# Side chain by side chain: a minibinder for a P-II protein

The target is a nitrogen regulatory protein of the P-II family, from Bacteroidota.

Target sequence: MKMLVITSIKEDLLAVTHILEKAKVPVFSVTDTIGHKSEHNNYVLNNWFASGDAQTSALFFFSFTDDDKAQQALELVKKFNNETPSAFPIRAFIVPVEASSY

Starting minibinder: SNHYTISREGAERFAEAVIDIAEEADSVEGVEHALRKLAEFMLGNGGNLREVIKVFREVASEYTDDDERLALSIFLDAMKDVDANS

Here is the predicted structure of the unmutated complex.
């Protein structure tokens, strides 16, 4: 079993969804990076967020799936990026996980 | 239930993913939101967050860039909060 993480811009939602369906990844979650401001949030991560012109909302997708489906999704992402060059390519990460007990 | 842990290699790949999510976000609030959702997803899928936190903290301590360290600390805090409320 692997944890599959995919990052993309919002405009690629349907492309990533199609990739995951084609790889037969049965269950995945998607979330955006749009947060609501909180008065308790004192983080100062400004180096990455100082520009108002170049930033886009990101999506990330995550799933626990078997090794073959995770690898197929990675290959489809590579194929998509090669066929559809972009300044904001889709990125895929396969994270090894270890079973502890049943 | 605690069905899985994470290896050192897995934590290194996970740190890269967390940093990438943070770089792609357009606000600190967005980073916090996204990483909390990831922690909730891990717990809901049988992740042992206490063990994941231990391994991830060791990997995160090797980073020296301020923005990377902040992103990794946001995720550590999210996992701790999700674990404490489970």
């Amino acid at each position: 079993m692997k944890m599959l993480v995919i990052t993309s811009i919002k405009e690629d939602l349907l492309a990533v969804t199609h990739i995951l369906e084609k790889a037969k990844v049965p269950v995945f979650s998607v979330t955006d990076t749009i947060g609501h401001k909180s008065e308790h949030n004192n983080y100062v991560l400004n180096n990455w967020f100082a520009s108002g012109d170049a930033q886009t909302s990101a999506l990330f997708f995550f799933s626990f799936t078997d090794d073959d489906k995770a690898q197929q999704a990675l290959e489809l992402v590579k194929k998509f990026n090669n066929e559809t060059p972009s300044a904001f390519p889709i990125r895929a990460f396969i994270v090894p996980v270890e079973a502890s007990s049943y | 239930s605690n069905h899985y842990t994470i290896s050192r290699e897995g934590a290194e790949r996970f740190a890269e993913a967390v940093i990438d999510i943070a770089e792609e976000a357009d606000s600190v609030e967005g980073v916090e939101h996204a990483l909390r959702k990831l922690a909730e997803f891990m717990l809901g899928n049988g992740g042992n967050l206490r063990e994941v936190i231990k391994v991830f903290r060791e990997v995160a301590s090797e980073y020296t860039d301020d923005d990377e360290r902040l992103a990794l600390s946001i995720f550590l805090d999210a996992m701790k909060d999700v674990d404490a409320n489970s």

All structures and binding outcomes here are computed; none is measured.

## The N-terminal loop and helices 1 and 2

Round 1 gives the binder asparagine in place of His3, tyrosine in place of Ile6 and phenylalanine in place of Gly30. In the loop, His3 shares a backbone hydrogen bond with target Ser100 and Ile6 grazes target Val95 and Pro96; in helix 2, Gly30 skims target Thr33 through Gly35. Computed binding goes down, so the start remains the baseline. The model finds no convincing pose, leaving the cause unclear.

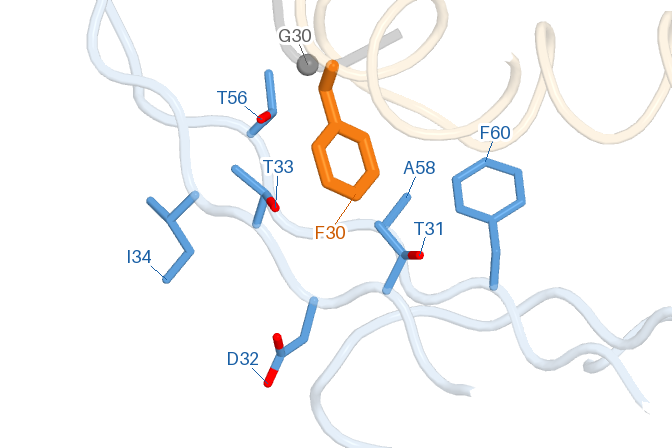
Phenylalanine (orange) in place of Gly30 (gray), with target residues including Thr33, Ile34 and Phe60 in blue. Dashes in these pictures mark polar contacts in a single prediction; the text goes by what most predictions agree on, which may be fewer bonds.

Round 2 puts phenylalanine in place of Arg13, a helix 1 residue lying lightly along target Ala92 through Pro96. The mutation is predicted to be harmful and is dropped. No reliable pose emerges, so contacts cannot explain why.

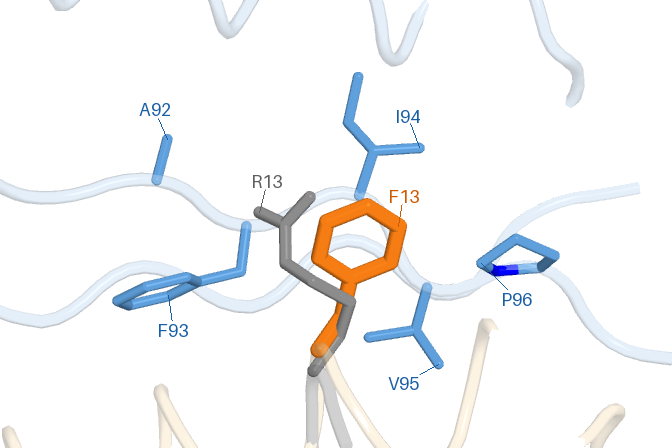
Phenylalanine in place of Arg13, beside target Ala92 through Pro96.

Next door, round 3 tries leucine in place of Phe14, whose ring rests on target Met3 and Val95. Predicted affinity rises sharply, making this the baseline. Leucine keeps only the Val95 contact, while binder Glu29 and Leu70 reach target Ser38 and Val44. A smaller hydrophobic side chain may let the binder settle better against the target's strands.

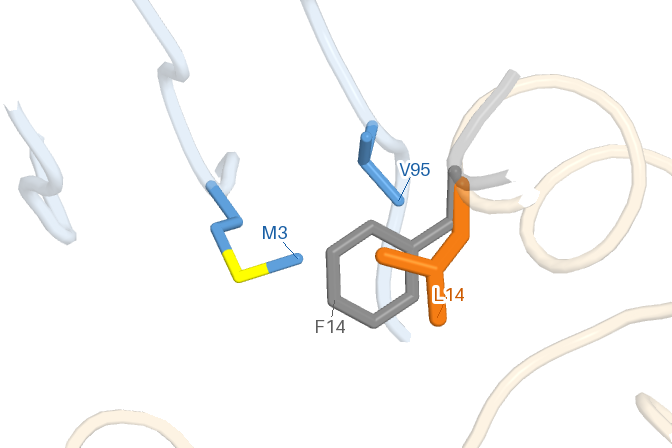
Leucine in place of Phe14, with target Met3 and Val95.

## Helix 4

Round 4 places proline in place of Asp66, which has no lasting target contact. Computed binding is about the same, and the baseline stays. Proline finds no steady partner either, probably explaining the indifference, although binder His33 gains contacts and Glu29 loses one.

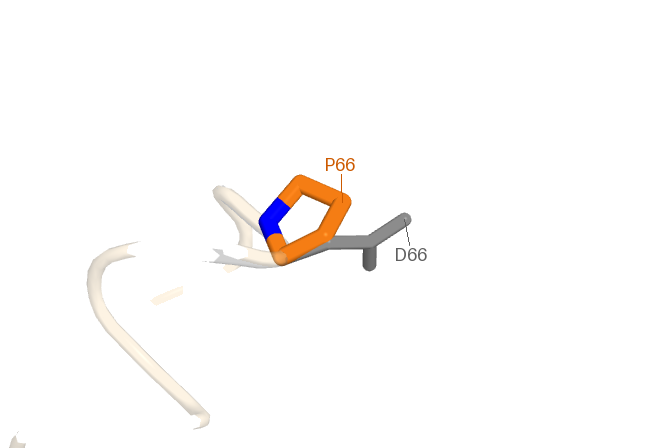
Proline in place of Asp66, with the old binder laid onto the new pose and no target residue near enough to draw.

## Along helix 1

Round 5 has alanine in place of Gly10, which just brushes target Val95 and Pro96. By the model, this variant is far less likely to bind, and it is discarded. It has no dependable pose to inspect, but the helix may pass too close to the target to fit even a methyl group.

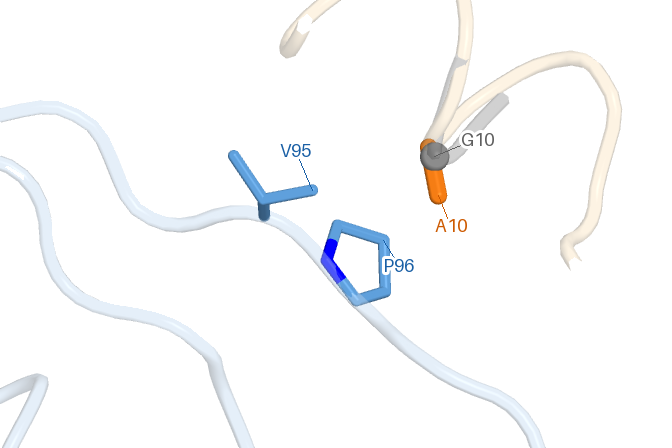
Alanine in place of Gly10, laid onto the earlier design's pose beside target Val95 and Pro96.

Round 6 brings methionine in place of Glu24. The glutamate hydrogen-bonds to target Thr7, leans on Phe60 and forms a salt bridge with Arg91. The swap is computed to be favorable and joins the baseline. Methionine nestles among target Thr7, Ser8, Ala58 and Phe60. Filling this partly hydrophobic spot plausibly outweighs the lost polar bonds, since burying a charge is costly.

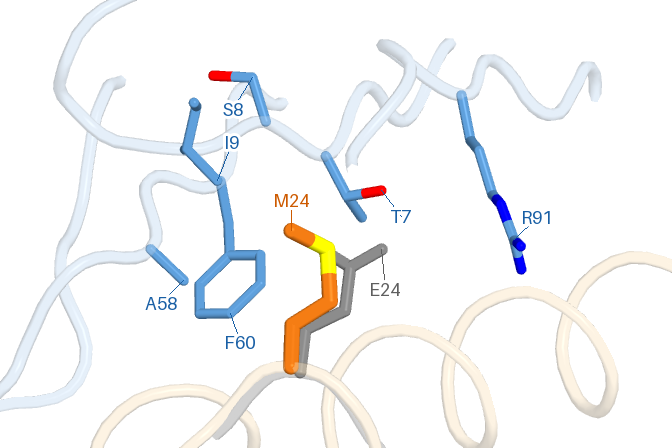
Methionine in place of Glu24, among target Thr7, Ser8, Ala58, Phe60 and Arg91.

Round 7 tests isoleucine in place of Ala25, which touches target Thr33. Predicted affinity hardly moves, and alanine stays. Isoleucine meets target Phe60 instead, while binder Val28 loses target Tyr43, perhaps an even trade.

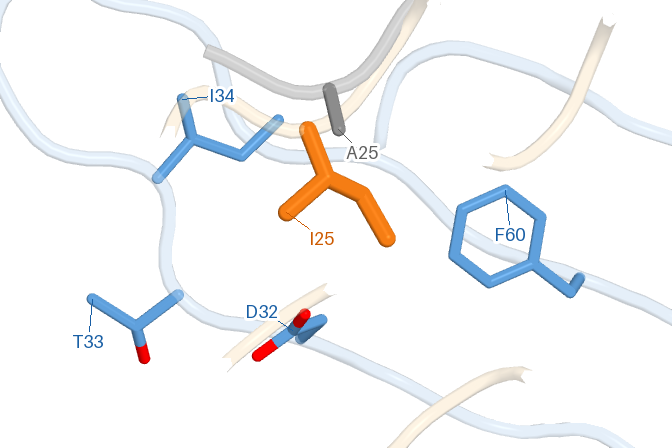
Isoleucine in place of Ala25, near target Thr33 and Phe60.

## The target's strands and C-terminal loop

Round 8 combines leucine in place of Ile6, alanine in place of Val31 and proline in place of Asp66. Ile6 only grazes target Val95 and Pro96, Val31 in helix 2 sits against target Phe49, and Asp66 has no steady partner. Computed binding goes up, and all three enter the baseline.

Leu6 now lies against target Val97, while Ala31 and Pro66 merely skim target Phe49 and Asn46, respectively. Binder Ala22 loses target Trp48. Leucine's different branching may suit the target's loop, but no mutation can take sole credit; the proline alone was neutral earlier.

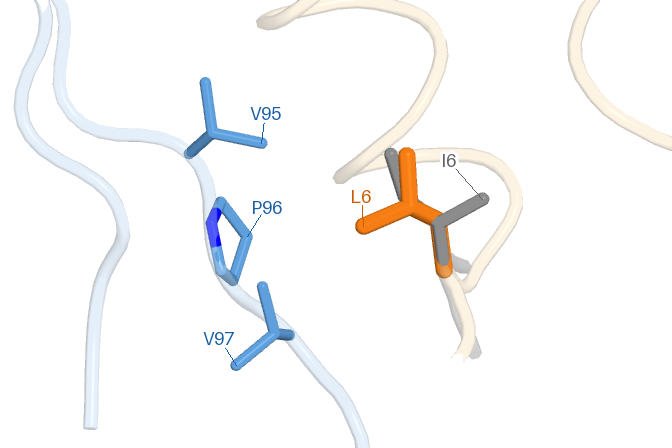
Leucine in place of Ile6, beside target Val95, Pro96 and Val97.

Round 9 introduces phenylalanine in place of Ala17, methionine in place of Phe41 and phenylalanine in place of Ser73. Ala17 in helix 1 meets target Val5 and Phe93; Phe41 in helix 2 spans target Met3, Ser29 and Phe62 through Phe64; Ser73 in helix 4 has no stable contact. The set is computed to be strongly unfavorable and is left behind.

The pose shifts. Phe17 keeps alanine's partners, but Met41 leaves target Met3 and Phe64 for Thr31 and Phe60, and binder Ser7, Leu14 and Glu16 lose contacts. Bulk at 17, the missing ring at 41, or both could be responsible.

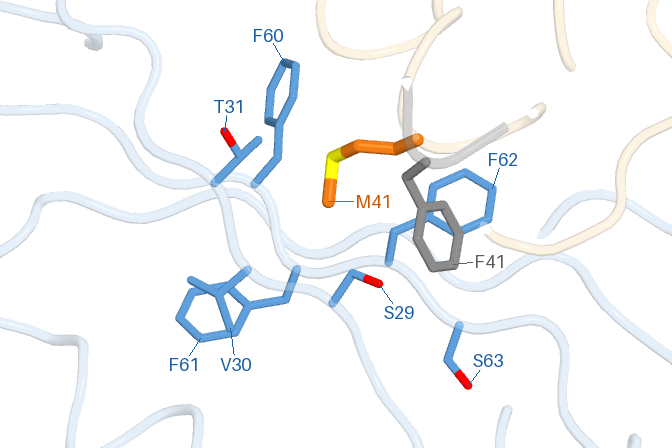
Methionine in place of Phe41, with target Ser29 through Thr31 and Phe60 through Ser63.

Round 10 uses glutamine in place of Tyr4, a loop residue touching target Phe64 and Val97. The mutation is predicted to be harmless but is not kept. Glutamine holds only Val97, suggesting that the ring's contact with Phe64 is dispensable.

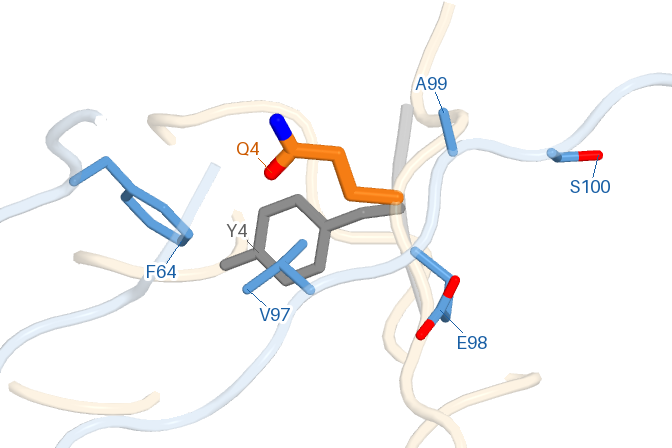
Glutamine in place of Tyr4, near target Phe64 and Val97.

In round 11, helix 2 carries glutamine in place of Leu38, which rests on target Phe62. Predicted affinity falls steeply, so leucine remains. Glutamine still reaches Phe62, but binder Met24 loses target Phe60 and binder Phe41 loses target Met3. The likely problem is an amide giving up water on a surface that offers little hydrogen bonding in return.

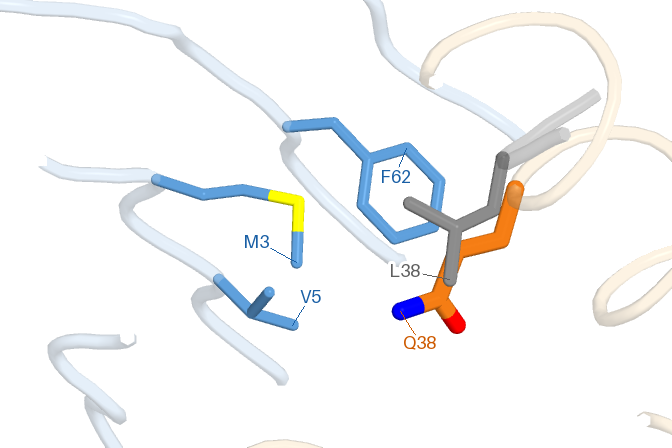
Glutamine in place of Leu38, with target Met3, Val5 and Phe62.

Round 12 tries isoleucine in place of Glu9, which meets target Pro96 from early in helix 1. Computed binding is essentially unchanged, as is the baseline. Isoleucine only brushes the proline, so that contact probably matters little.

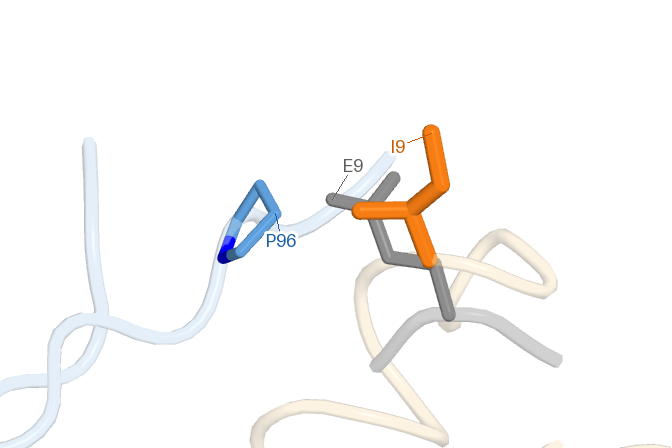
Isoleucine in place of Glu9, beside target Pro96.

## Around target Thr33 and Trp48

Round 13 groups phenylalanine in place of Arg13, serine in place of Gly30 and alanine in place of Asp67. Arg13 now rests on target Val95 and Pro96, Gly30 grazes target Thr33, and Asp67 in helix 4 hydrogen-bonds to target Asn46 and touches Trp48. The model rates the variant less likely to bind, and it is set aside.

Phe13 keeps arginine's partners and Ser30 hydrogen-bonds to the backbone of target Thr33, but Ala67 has no steady contact. Losing aspartate's interactions may hurt, though Phe13 was already unfavorable alone.

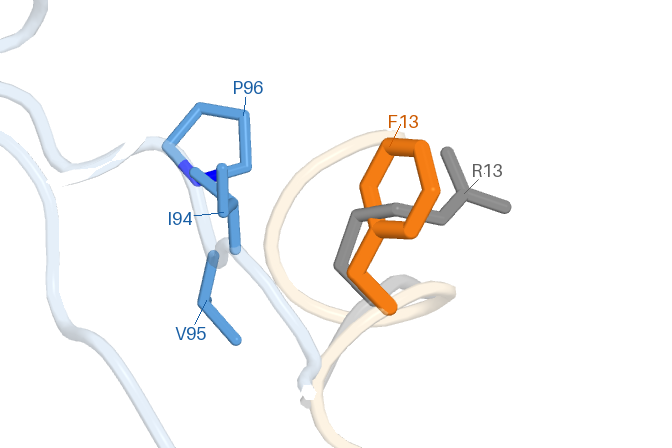
Phenylalanine in place of Arg13, with target Ile94, Val95 and Pro96.

Round 14 puts leucine in place of Asp26, a loop residue with a backbone hydrogen bond to target Ser51. Predicted affinity holds level, and aspartate stays. Leucine bonds backbone to backbone with target Gly52, so the side chain may be incidental here.

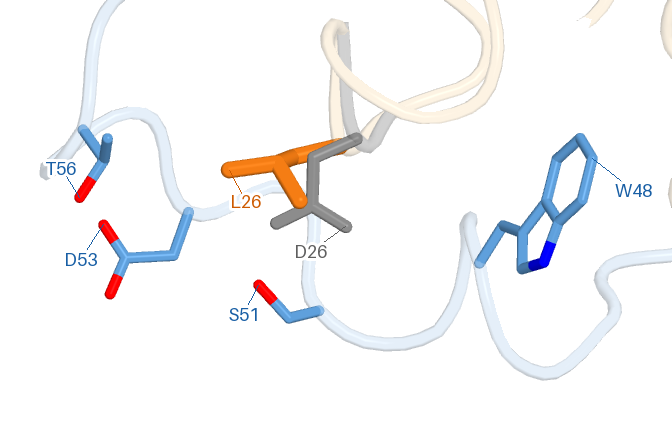
Leucine in place of Asp26, near target Trp48, Ser51, Asp53 and Thr56.

Round 15 has tyrosine in place of Ala25, tryptophan in place of Phe41 and glutamate in place of Asp77. Ala25 touches target Thr33, Phe41 covers the patch around target Phe62, and Asp77 in helix 4 lacks a steady partner. Computed binding goes far down, and none is retained.

Tyr25 and Trp41 hydrogen-bond to target Thr33 and Ser29, respectively, and Glu77 stays unengaged, but the pose shifts. Either larger ring may push the binder out of position despite the new bonds.

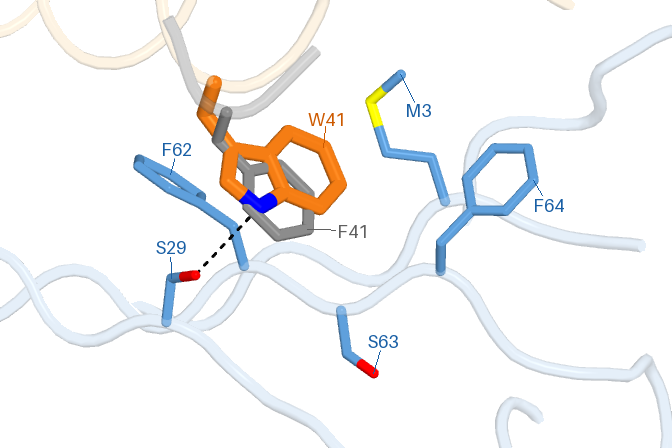
Tryptophan in place of Phe41, among target Met3, Ser29 and Phe62 through Phe64.

Round 16 tests lysine in place of Leu70, which contacts target Phe49 from helix 4. The change is computed to be neutral and is not carried forward. Lysine lies against target Trp48, and binder Ala22, Glu23 and Val28 gain contacts with these two aromatics, perhaps compensating for the leucine.

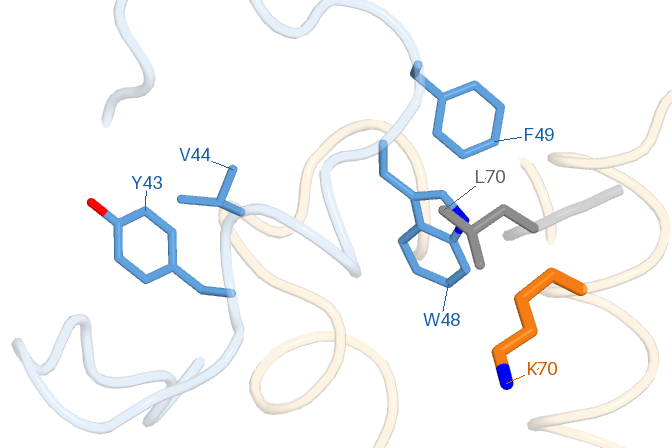
Lysine in place of Leu70, near target Tyr43, Val44, Trp48 and Phe49.

## The whole interface

The round 8 variant ranks best, with a confidently modelled interface and predicted binding far above the start. It carries Leu6, Leu14, Met24, Ala31 and Pro66.

Final sequence: SNHYTLSREGAERLAEAVIDIAEMADSVEGAEHALRKLAEFMLGNGGNLREVIKVFREVASEYTDPDERLALSIFLDAMKDVDANS

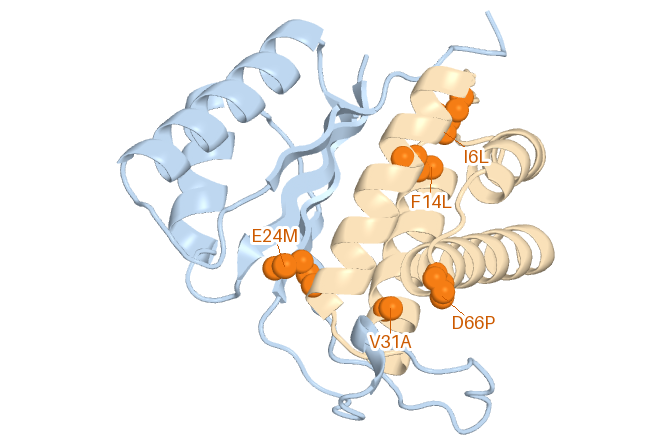
The final complex, with the target pale blue, the binder pale orange and side chains that differ from the start as orange spheres.

The predictions favor well-sized hydrophobic side chains across the target's strands: binder Leu14 on target Val95, Met24 by target Ala58 and Phe60, and Leu38 on target Phe62. Binder Phe41 and Ala17 also look worth keeping, though they change only in combinations.

Polar contacts frame this modelled core. Binder positions 3 and 5 pair backbones with the target's C-terminal loop, binder Asp20 (never varied) engages target Thr7 and Arg91, and binder Asp67 bonds to target Asn46. Binder positions 4, 9, 26 and 70 tolerate the substitutions tried, and 25 accepts isoleucine.

Above all, the predictions favor keeping glycine at binder position 10 and avoiding phenylalanine at 13 or 14, a polar side chain at 38, and combinations of bulky residues that shift the pose.